Changing a minibinder against ribosomal protein bS6, one variant at a time

The target is small ribosomal subunit protein bS6 from Chloroflexota, possibly one domain of it: MRDYELMLILHPDVDSERMTVVLDRIRRVISNSGGDIIEEENWGKKRLAFKIANQTDANYHIVSISMDPSLSAELENSLNLLDDVIRHMLVRQEEVAV
The 76-residue starting binder, which served as the first template: QVDFEKYLSFFVKDENGKPSGDEKALKIIAKKISKLSEQDAFDVLNYWMEKGVDEERIKLAKKYIRDLYRRNNGKQ
The structures and all statements about binding here come from computation, not from experiments.

The first variant carried two swaps, proline 19 to isoleucine and lysine 31 to arginine. Pro19, on the binder's second strand, lay against the target's Ala49 and Phe50. Lys31, on helix 2, formed a salt bridge with the target's Glu5. The variant was predicted to score far above the template and replaced it. Ile19 kept only the Ala49 contact, while Arg31 held the salt bridge and also reached Val91 and Gln93. The larger arginine may have helped by covering more of the target, but the two swaps were not separated.

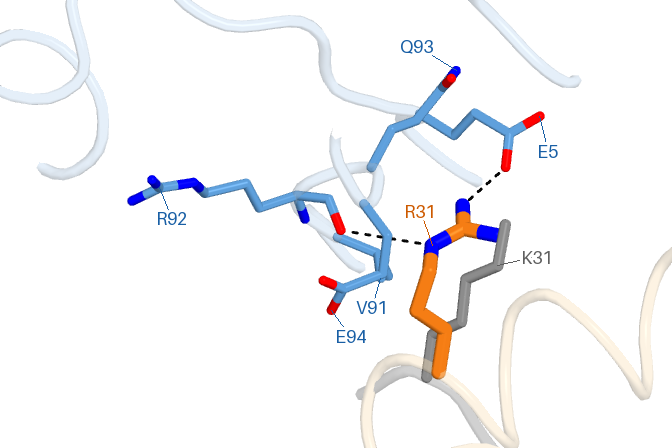
Lysine 31 to arginine, with the old side chain in gray, the new one in orange and the target's Glu5, Val91, Arg92, Gln93 and Glu94 in blue. Each close-up shows one of several predicted models, with close polar atoms joined by dashes; the discussion ignores those that don't recur across predictions.

Next came glutamic acid 5 to glutamine, lysine 13 to leucine and tyrosine 69 to phenylalanine. The binder's Glu5, on helix 1, lay against the target's Phe50 and paired with Arg87. Lys13, on the first strand, shared backbone hydrogen bonds with Arg47 and lay along Arg47 and Ala49, despite the like charge of Arg47. Tyr69, on helix 4, had no steady contact with the target. This variant scored below the template in the predictions, so the template stayed. Gln5 lost its contacts, whereas Leu13 kept both its backbone pairing and its packing. Losing the charge pair with Arg87 may have contributed, though three swaps came together.

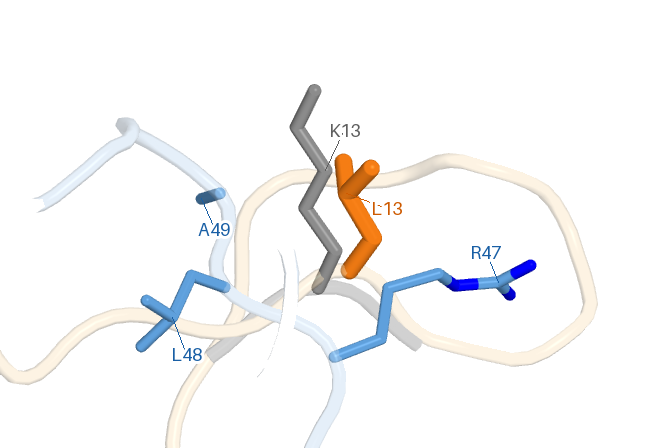
Lysine 13 to leucine, shown with the target's Arg47, Leu48 and Ala49.

Another variant combined glutamic acid 5 to glutamine with aspartic acid 22 to glutamic acid and alanine 25 to proline. The binder's Glu5 still touched Phe50 and paired with Arg87. Asp22, in a loop, only grazed the target's Trp43, and Ala25, near the start of helix 2, rested on that same tryptophan. The predicted score came out above the template, and the variant took its place. Gln5 kept only a faint contact with Phe50, Glu22 now lay properly against Trp43, and Pro25 touched both Trp43 and Ile62. The gain may reflect the larger side chains at 22 and 25 covering more of this nonpolar patch, but no single swap can be credited.

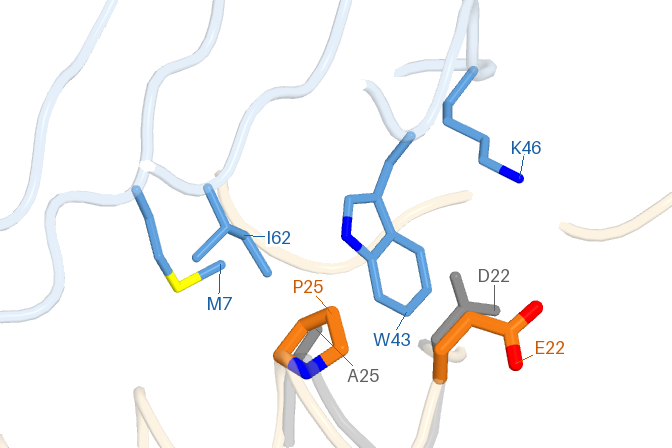
Alanine 25 to proline and aspartic acid 22 to glutamic acid, shown with the target's Met7, Trp43, Lys46 and Ile62.

Lysine 6 to histidine was then tried alone. Lys6, on helix 1, used its side chain to hydrogen-bond with the backbone of the target's His88. The variant was predicted to score above the template and became the new one. His6 had only light contact with His88 and Met89, and the hydrogen bond was gone. The contacts therefore do not explain the gain.

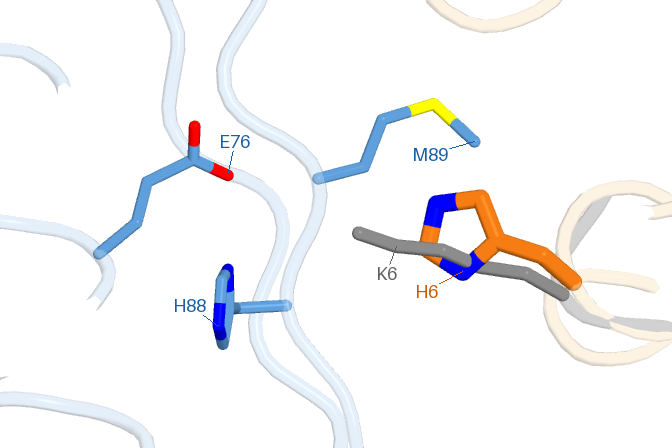
Lysine 6 to histidine, shown with the target's Glu76, His88 and Met89.

The following variant changed three residues with no steady target contact: glutamine 1 to serine in the opening loop, phenylalanine 4 to proline on helix 1 and alanine 61 to glycine on helix 4. Its predicted score fell far below the template, which was kept. The new residues did not touch the target either, but nearby contacts shifted: Ser9 moved from Phe50 to Ile52, and Phe11 lost its backbone hydrogen bond to Tyr60. Exchanging a large aromatic residue for a small proline may have disturbed helix 1, though the variant does not isolate that swap.

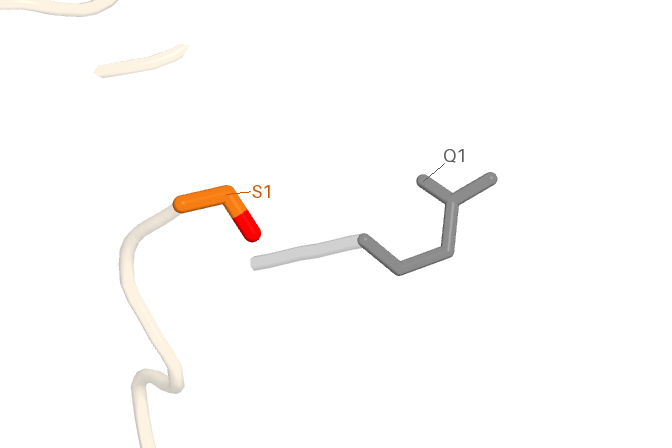
Glutamine 1 to serine, with the old binder laid onto the new pose and no target residue close enough to be drawn.

Leucine 8 to phenylalanine, phenylalanine 10 to glutamic acid and isoleucine 28 to alanine were tried together. Leu8 lay on the target's Phe50. Phe10, also on helix 1, covered Met7, Ile9, Arg87, His88 and Met89. Ile28, on helix 2, touched Glu5, Met7, Ile62 and Val91. The variant scored far below the template, and the prediction no longer placed the binder reliably, so there are no new contacts to describe. A charged glutamic acid suits Met7, Ile9 and Met89 poorly, which may be part of the reason.

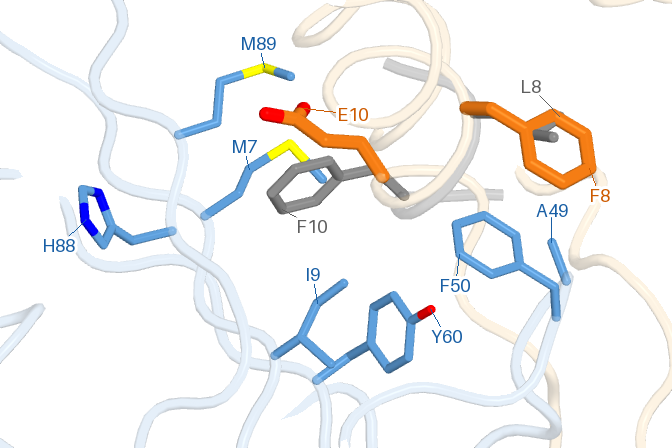
Phenylalanine 10 to glutamic acid and leucine 8 to phenylalanine, with the variant laid onto the earlier design's pose and the target's Met7, Ile9, Ala49, Phe50, Tyr60, His88 and Met89 drawn.

Glutamine 5 to leucine, valine 12 to aspartic acid and lysine 35 to tyrosine made up the next variant. Gln5 touched Phe50 lightly, Val12 on the first strand lay against Lys46 and Tyr60, and Lys35 on helix 2 had no steady contact. The computed score was again far below the template, without a dependable placement on the target. One possible factor is the loss of valine's nonpolar surface beside Tyr60, but the swaps were not tested apart.

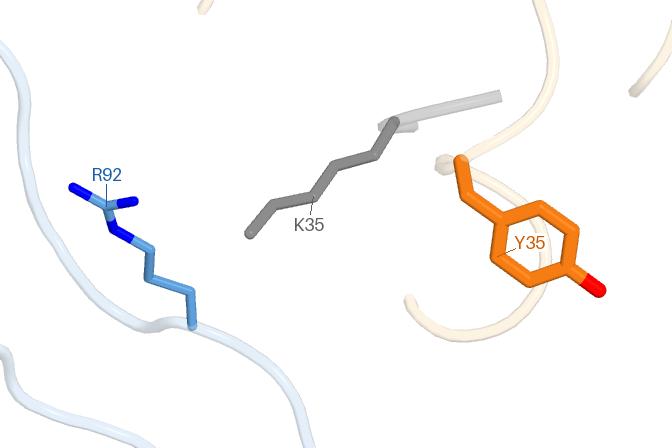
Lysine 35 to tyrosine, with the variant laid onto the earlier design's pose and the target's Arg92 drawn.

Lysine 13 to leucine came back, this time with lysine 35 to glutamic acid. Lys13 still paired through its backbone with Arg47 and lay against Arg47 and Ala49, while Lys35 had no steady contact. The variant was predicted to score far below the template, and its position on the target was too uncertain to read contacts from. Removing a positive charge beside Arg47 might have been expected to help, yet neither variant with Leu13 scored well. The contacts offer no clear reason.

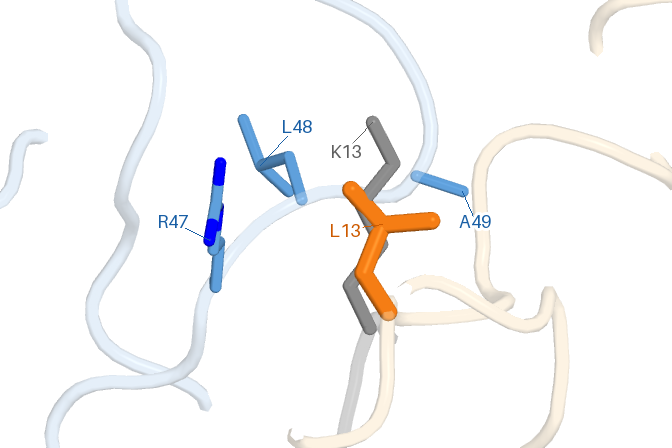
Lysine 13 to leucine, shown with the target's Arg47, Leu48 and Ala49.

Another variant joined phenylalanine 11 to tryptophan, aspartic acid 14 to asparagine and lysine 32 to valine. Phe11 and Asp14 made backbone hydrogen bonds to Tyr60 and Arg47 respectively. Lys32, on helix 2, lay on Met89 and Val91, and its side chain hydrogen-bonded to the backbone of Leu90. The score fell far below the template in the predictions, with no trustworthy arrangement of the two proteins. Valine is nonpolar and cannot replace lysine's side-chain hydrogen bond, which may account for some of the loss.

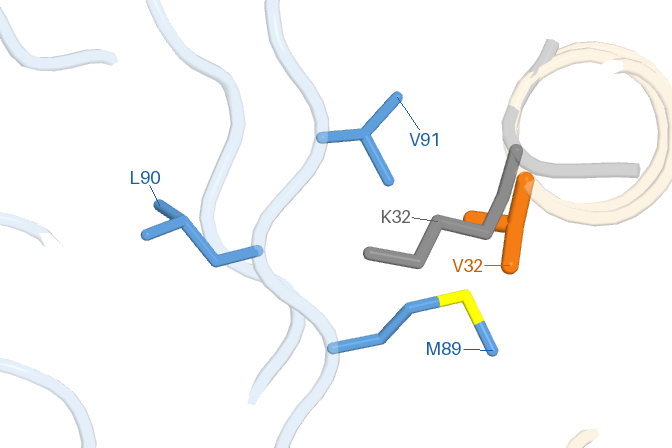
Lysine 32 to valine, shown with the target's Met89, Leu90 and Val91.

Arginine 57 to isoleucine was a lone swap on helix 4, at a position with no steady target contact. The variant was predicted to score far below the template, and the binder could not be placed with confidence. Contacts with the target cannot explain this. Trading a charged side chain for a nonpolar one may have upset the binder's own structure.

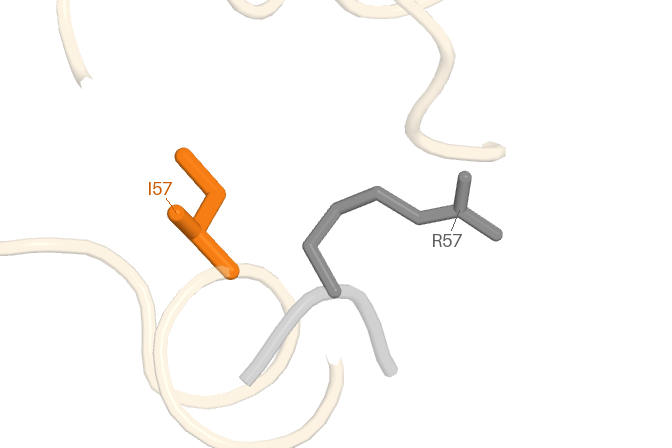
Arginine 57 to isoleucine, with the variant laid onto the earlier design's pose and no target residue close enough to be drawn.

Lysine 35 to glutamic acid was next paired with tyrosine 69 to phenylalanine. Neither Lys35 nor Tyr69 had a steady contact with the target. The variant scored level with the template, which was retained. Glu35 came lightly near Val91 and Arg92, Phe69 remained clear of the target, and Tyr7 lost its contact with Met89. The small change in contacts fits a neutral result.

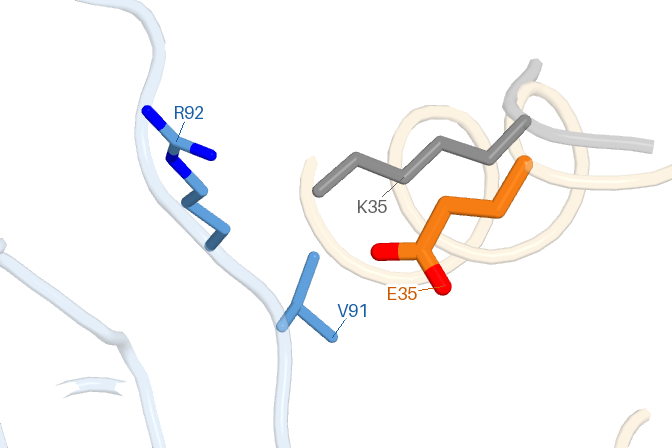
Lysine 35 to glutamic acid, shown with the target's Val91 and Arg92.

Serine 9 to proline, phenylalanine 10 to isoleucine and lysine 24 to glutamine followed. Ser9 touched Phe50 and Arg87 and made a backbone hydrogen bond to Tyr60. Phe10 covered Met7, Ile9, Arg87, His88 and Met89. Lys24, on helix 2, formed a salt bridge with the target's Glu41 and lay on Trp43 and Ile62. The predicted score was far below the template, with no reliable pose. Glutamine has no charge with which to answer Glu41, a likely cost, though the other two swaps also altered well-connected positions.

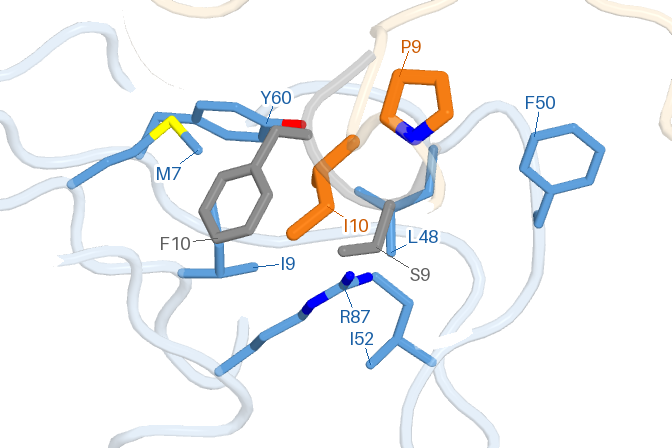
Phenylalanine 10 to isoleucine and serine 9 to proline, shown with the target's Met7, Ile9, Leu48, Phe50, Ile52, Tyr60 and Arg87.

Lysine 75 to arginine changed a residue in the closing loop that had no steady target contact. The variant's predicted score matched the template's, so nothing was carried forward. Arg75 made no steady contact either. This swap preserved the positive charge away from the interface, which fits the lack of effect.

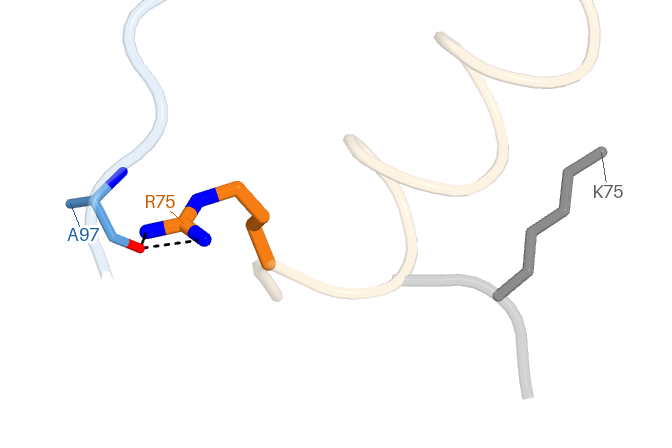
Lysine 75 to arginine, with the old binder laid onto the new pose and the target's Ala97 drawn.

Histidine 6 to lysine, a reversal of an earlier swap, was combined with serine 9 to glutamic acid. His6 had light contact with His88 and Met89. Ser9 touched Phe50 and Arg87 and made its backbone hydrogen bond to Tyr60. The variant was predicted to score below the template. Lys6 had no steady contact, while Glu9 lay on Ile52 and formed a salt bridge with Arg87. Phe10 and Phe11 gained backbone hydrogen bonds, to Tyr60 and Ala49, but Tyr7 lost Met89. The added charge pair did not bring a better score, and the contacts do not show why.

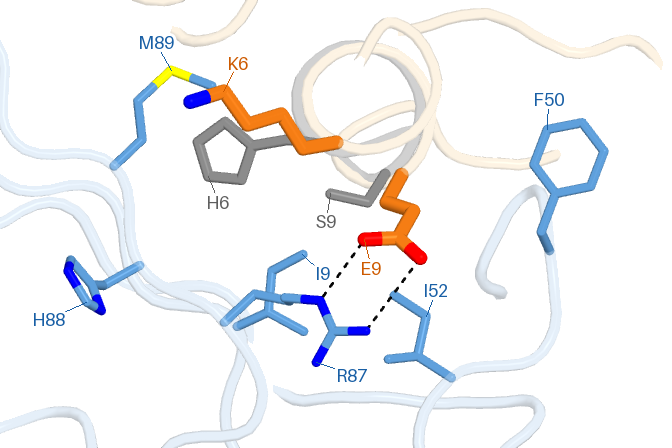
Serine 9 to glutamic acid and histidine 6 to lysine, shown with the target's Ile9, Phe50, Ile52, Arg87, His88 and Met89.

Lysine 32 to leucine tested that position alone. Lys32 lay on Met89 and Val91 and hydrogen-bonded through its side chain to the backbone of Leu90. The computed score dropped far below the template. Leu32 still touched Val91 but lost Met89 and the hydrogen bond, and contacts made by Tyr7, Phe11 and Ile28 disappeared as well. Leucine can supply nonpolar surface but not the polar end of lysine, the likeliest reason for the loss.

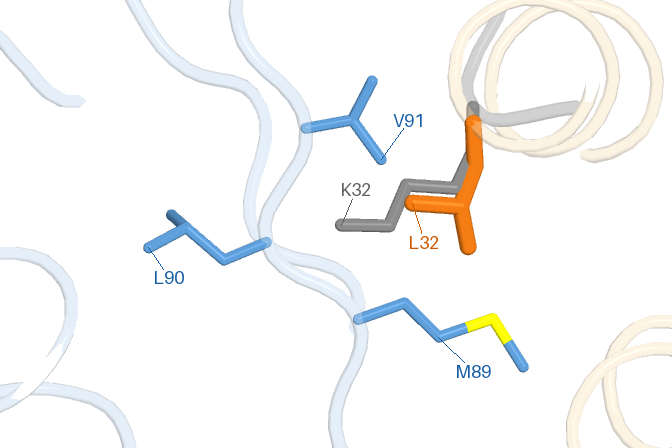
Lysine 32 to leucine, shown with the target's Met89, Leu90 and Val91.

Tyrosine 7 to valine and isoleucine 28 to leucine were tried together. Tyr7 lay on Met89, and Ile28 touched Glu5, Met7, Ile62 and Val91. The variant was predicted to score far below the template. Val7 had no steady contact, Leu28 no longer touched Val91, and Arg31 lost its salt bridge with the target's Glu5. His6 gained contact with Arg87 and a side-chain hydrogen bond to the backbone of His88. The lost charge pair may have mattered; the missing Tyr7 contact is a weaker explanation, since it also vanished in the level-scoring variant with Glu35.

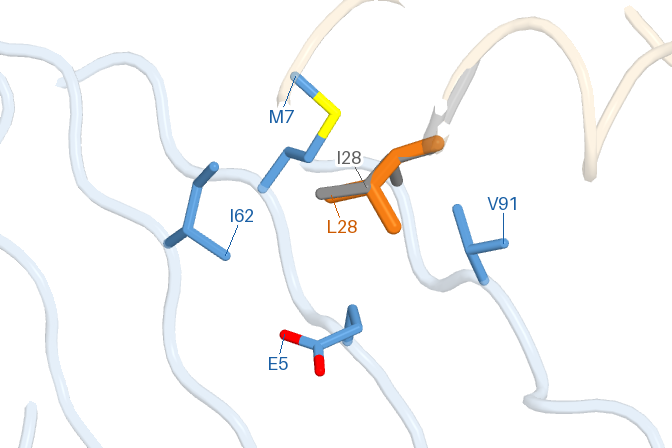
Isoleucine 28 to leucine, shown with the target's Glu5, Met7, Ile62 and Val91.

Methionine 49 to lysine altered helix 3 at a position with no steady target contact. The variant scored about the same as the template in the predictions, and the template stood. Lys49 also stayed clear of the target, though Ile29 gained a contact with Met7. A charged residue seems acceptable here, probably because the position lies off the interface.

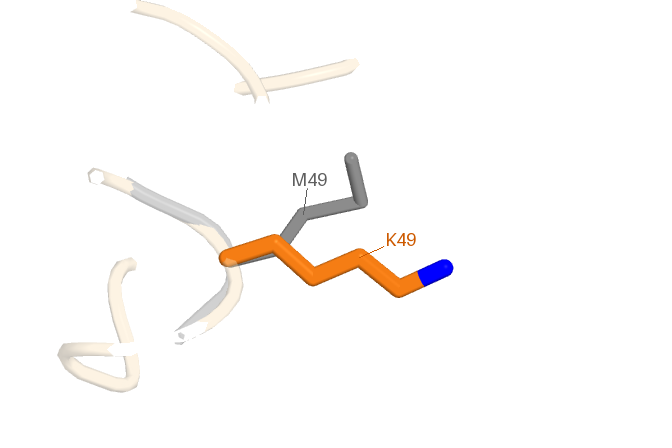
Methionine 49 to lysine, with no target residue close enough to be drawn.

The best design was the template set by lysine 6 to histidine. It also carries Gln5, Ile19, Glu22, Pro25 and Arg31, and its predicted score is far above that of the starting binder: QVDFQHYLSFFVKDENGKISGEEKPLKIIARKISKLSEQDAFDVLNYWMEKGVDEERIKLAKKYIRDLYRRNNGKQ

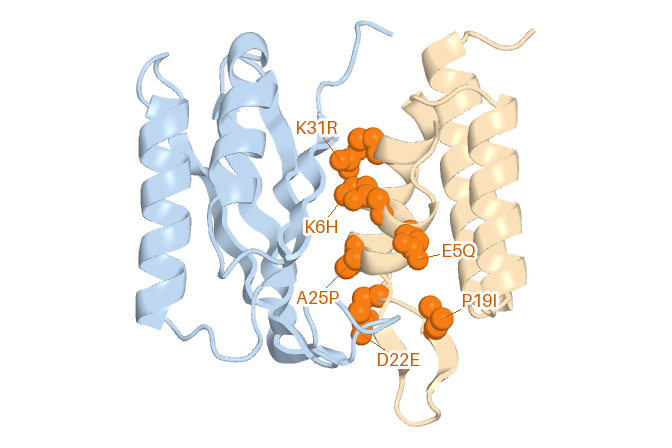
The whole final complex, with the target in pale blue, the binder in pale orange and the side chains that differ from the start as orange spheres.

The predictions favor a binder that covers this target's nonpolar surface and also answers its charges and exposed backbone. The clearest lesson is at position 32: keep lysine, whose side chain can lie on Met89 and Val91 and still hydrogen-bond to the backbone of Leu90. Leucine alone scored far lower, and valine did so in company.

Positions 8, 10 and 28 call for nonpolar side chains, with an aromatic one at 10 facing Met7, Ile9 and Met89. Every variant that changed these residues scored far lower, but always with several swaps at once, so their separate weights are unknown. Tyr7 is also best kept, with the same doubt.

Positive charge belongs at 24 and 31, opposite Glu41 and Glu5, although neither position was tested alone. Glu22 and Pro25 suit the patch around Trp43 and Ile62, and Ile19 came in with a gain, each as part of a group. Histidine is favored over lysine at 6, for reasons the contacts do not reveal. Lys13 is worth keeping despite its closeness to Arg47, since both variants with leucine there scored lower.

Away from the interface, 49 and 75 accepted the single swaps tried, and 35 and 69 accepted theirs together. Distance from the target is no guarantee of safety, however: Arg57 touches nothing on bS6, yet replacing it with isoleucine was predicted to be very costly.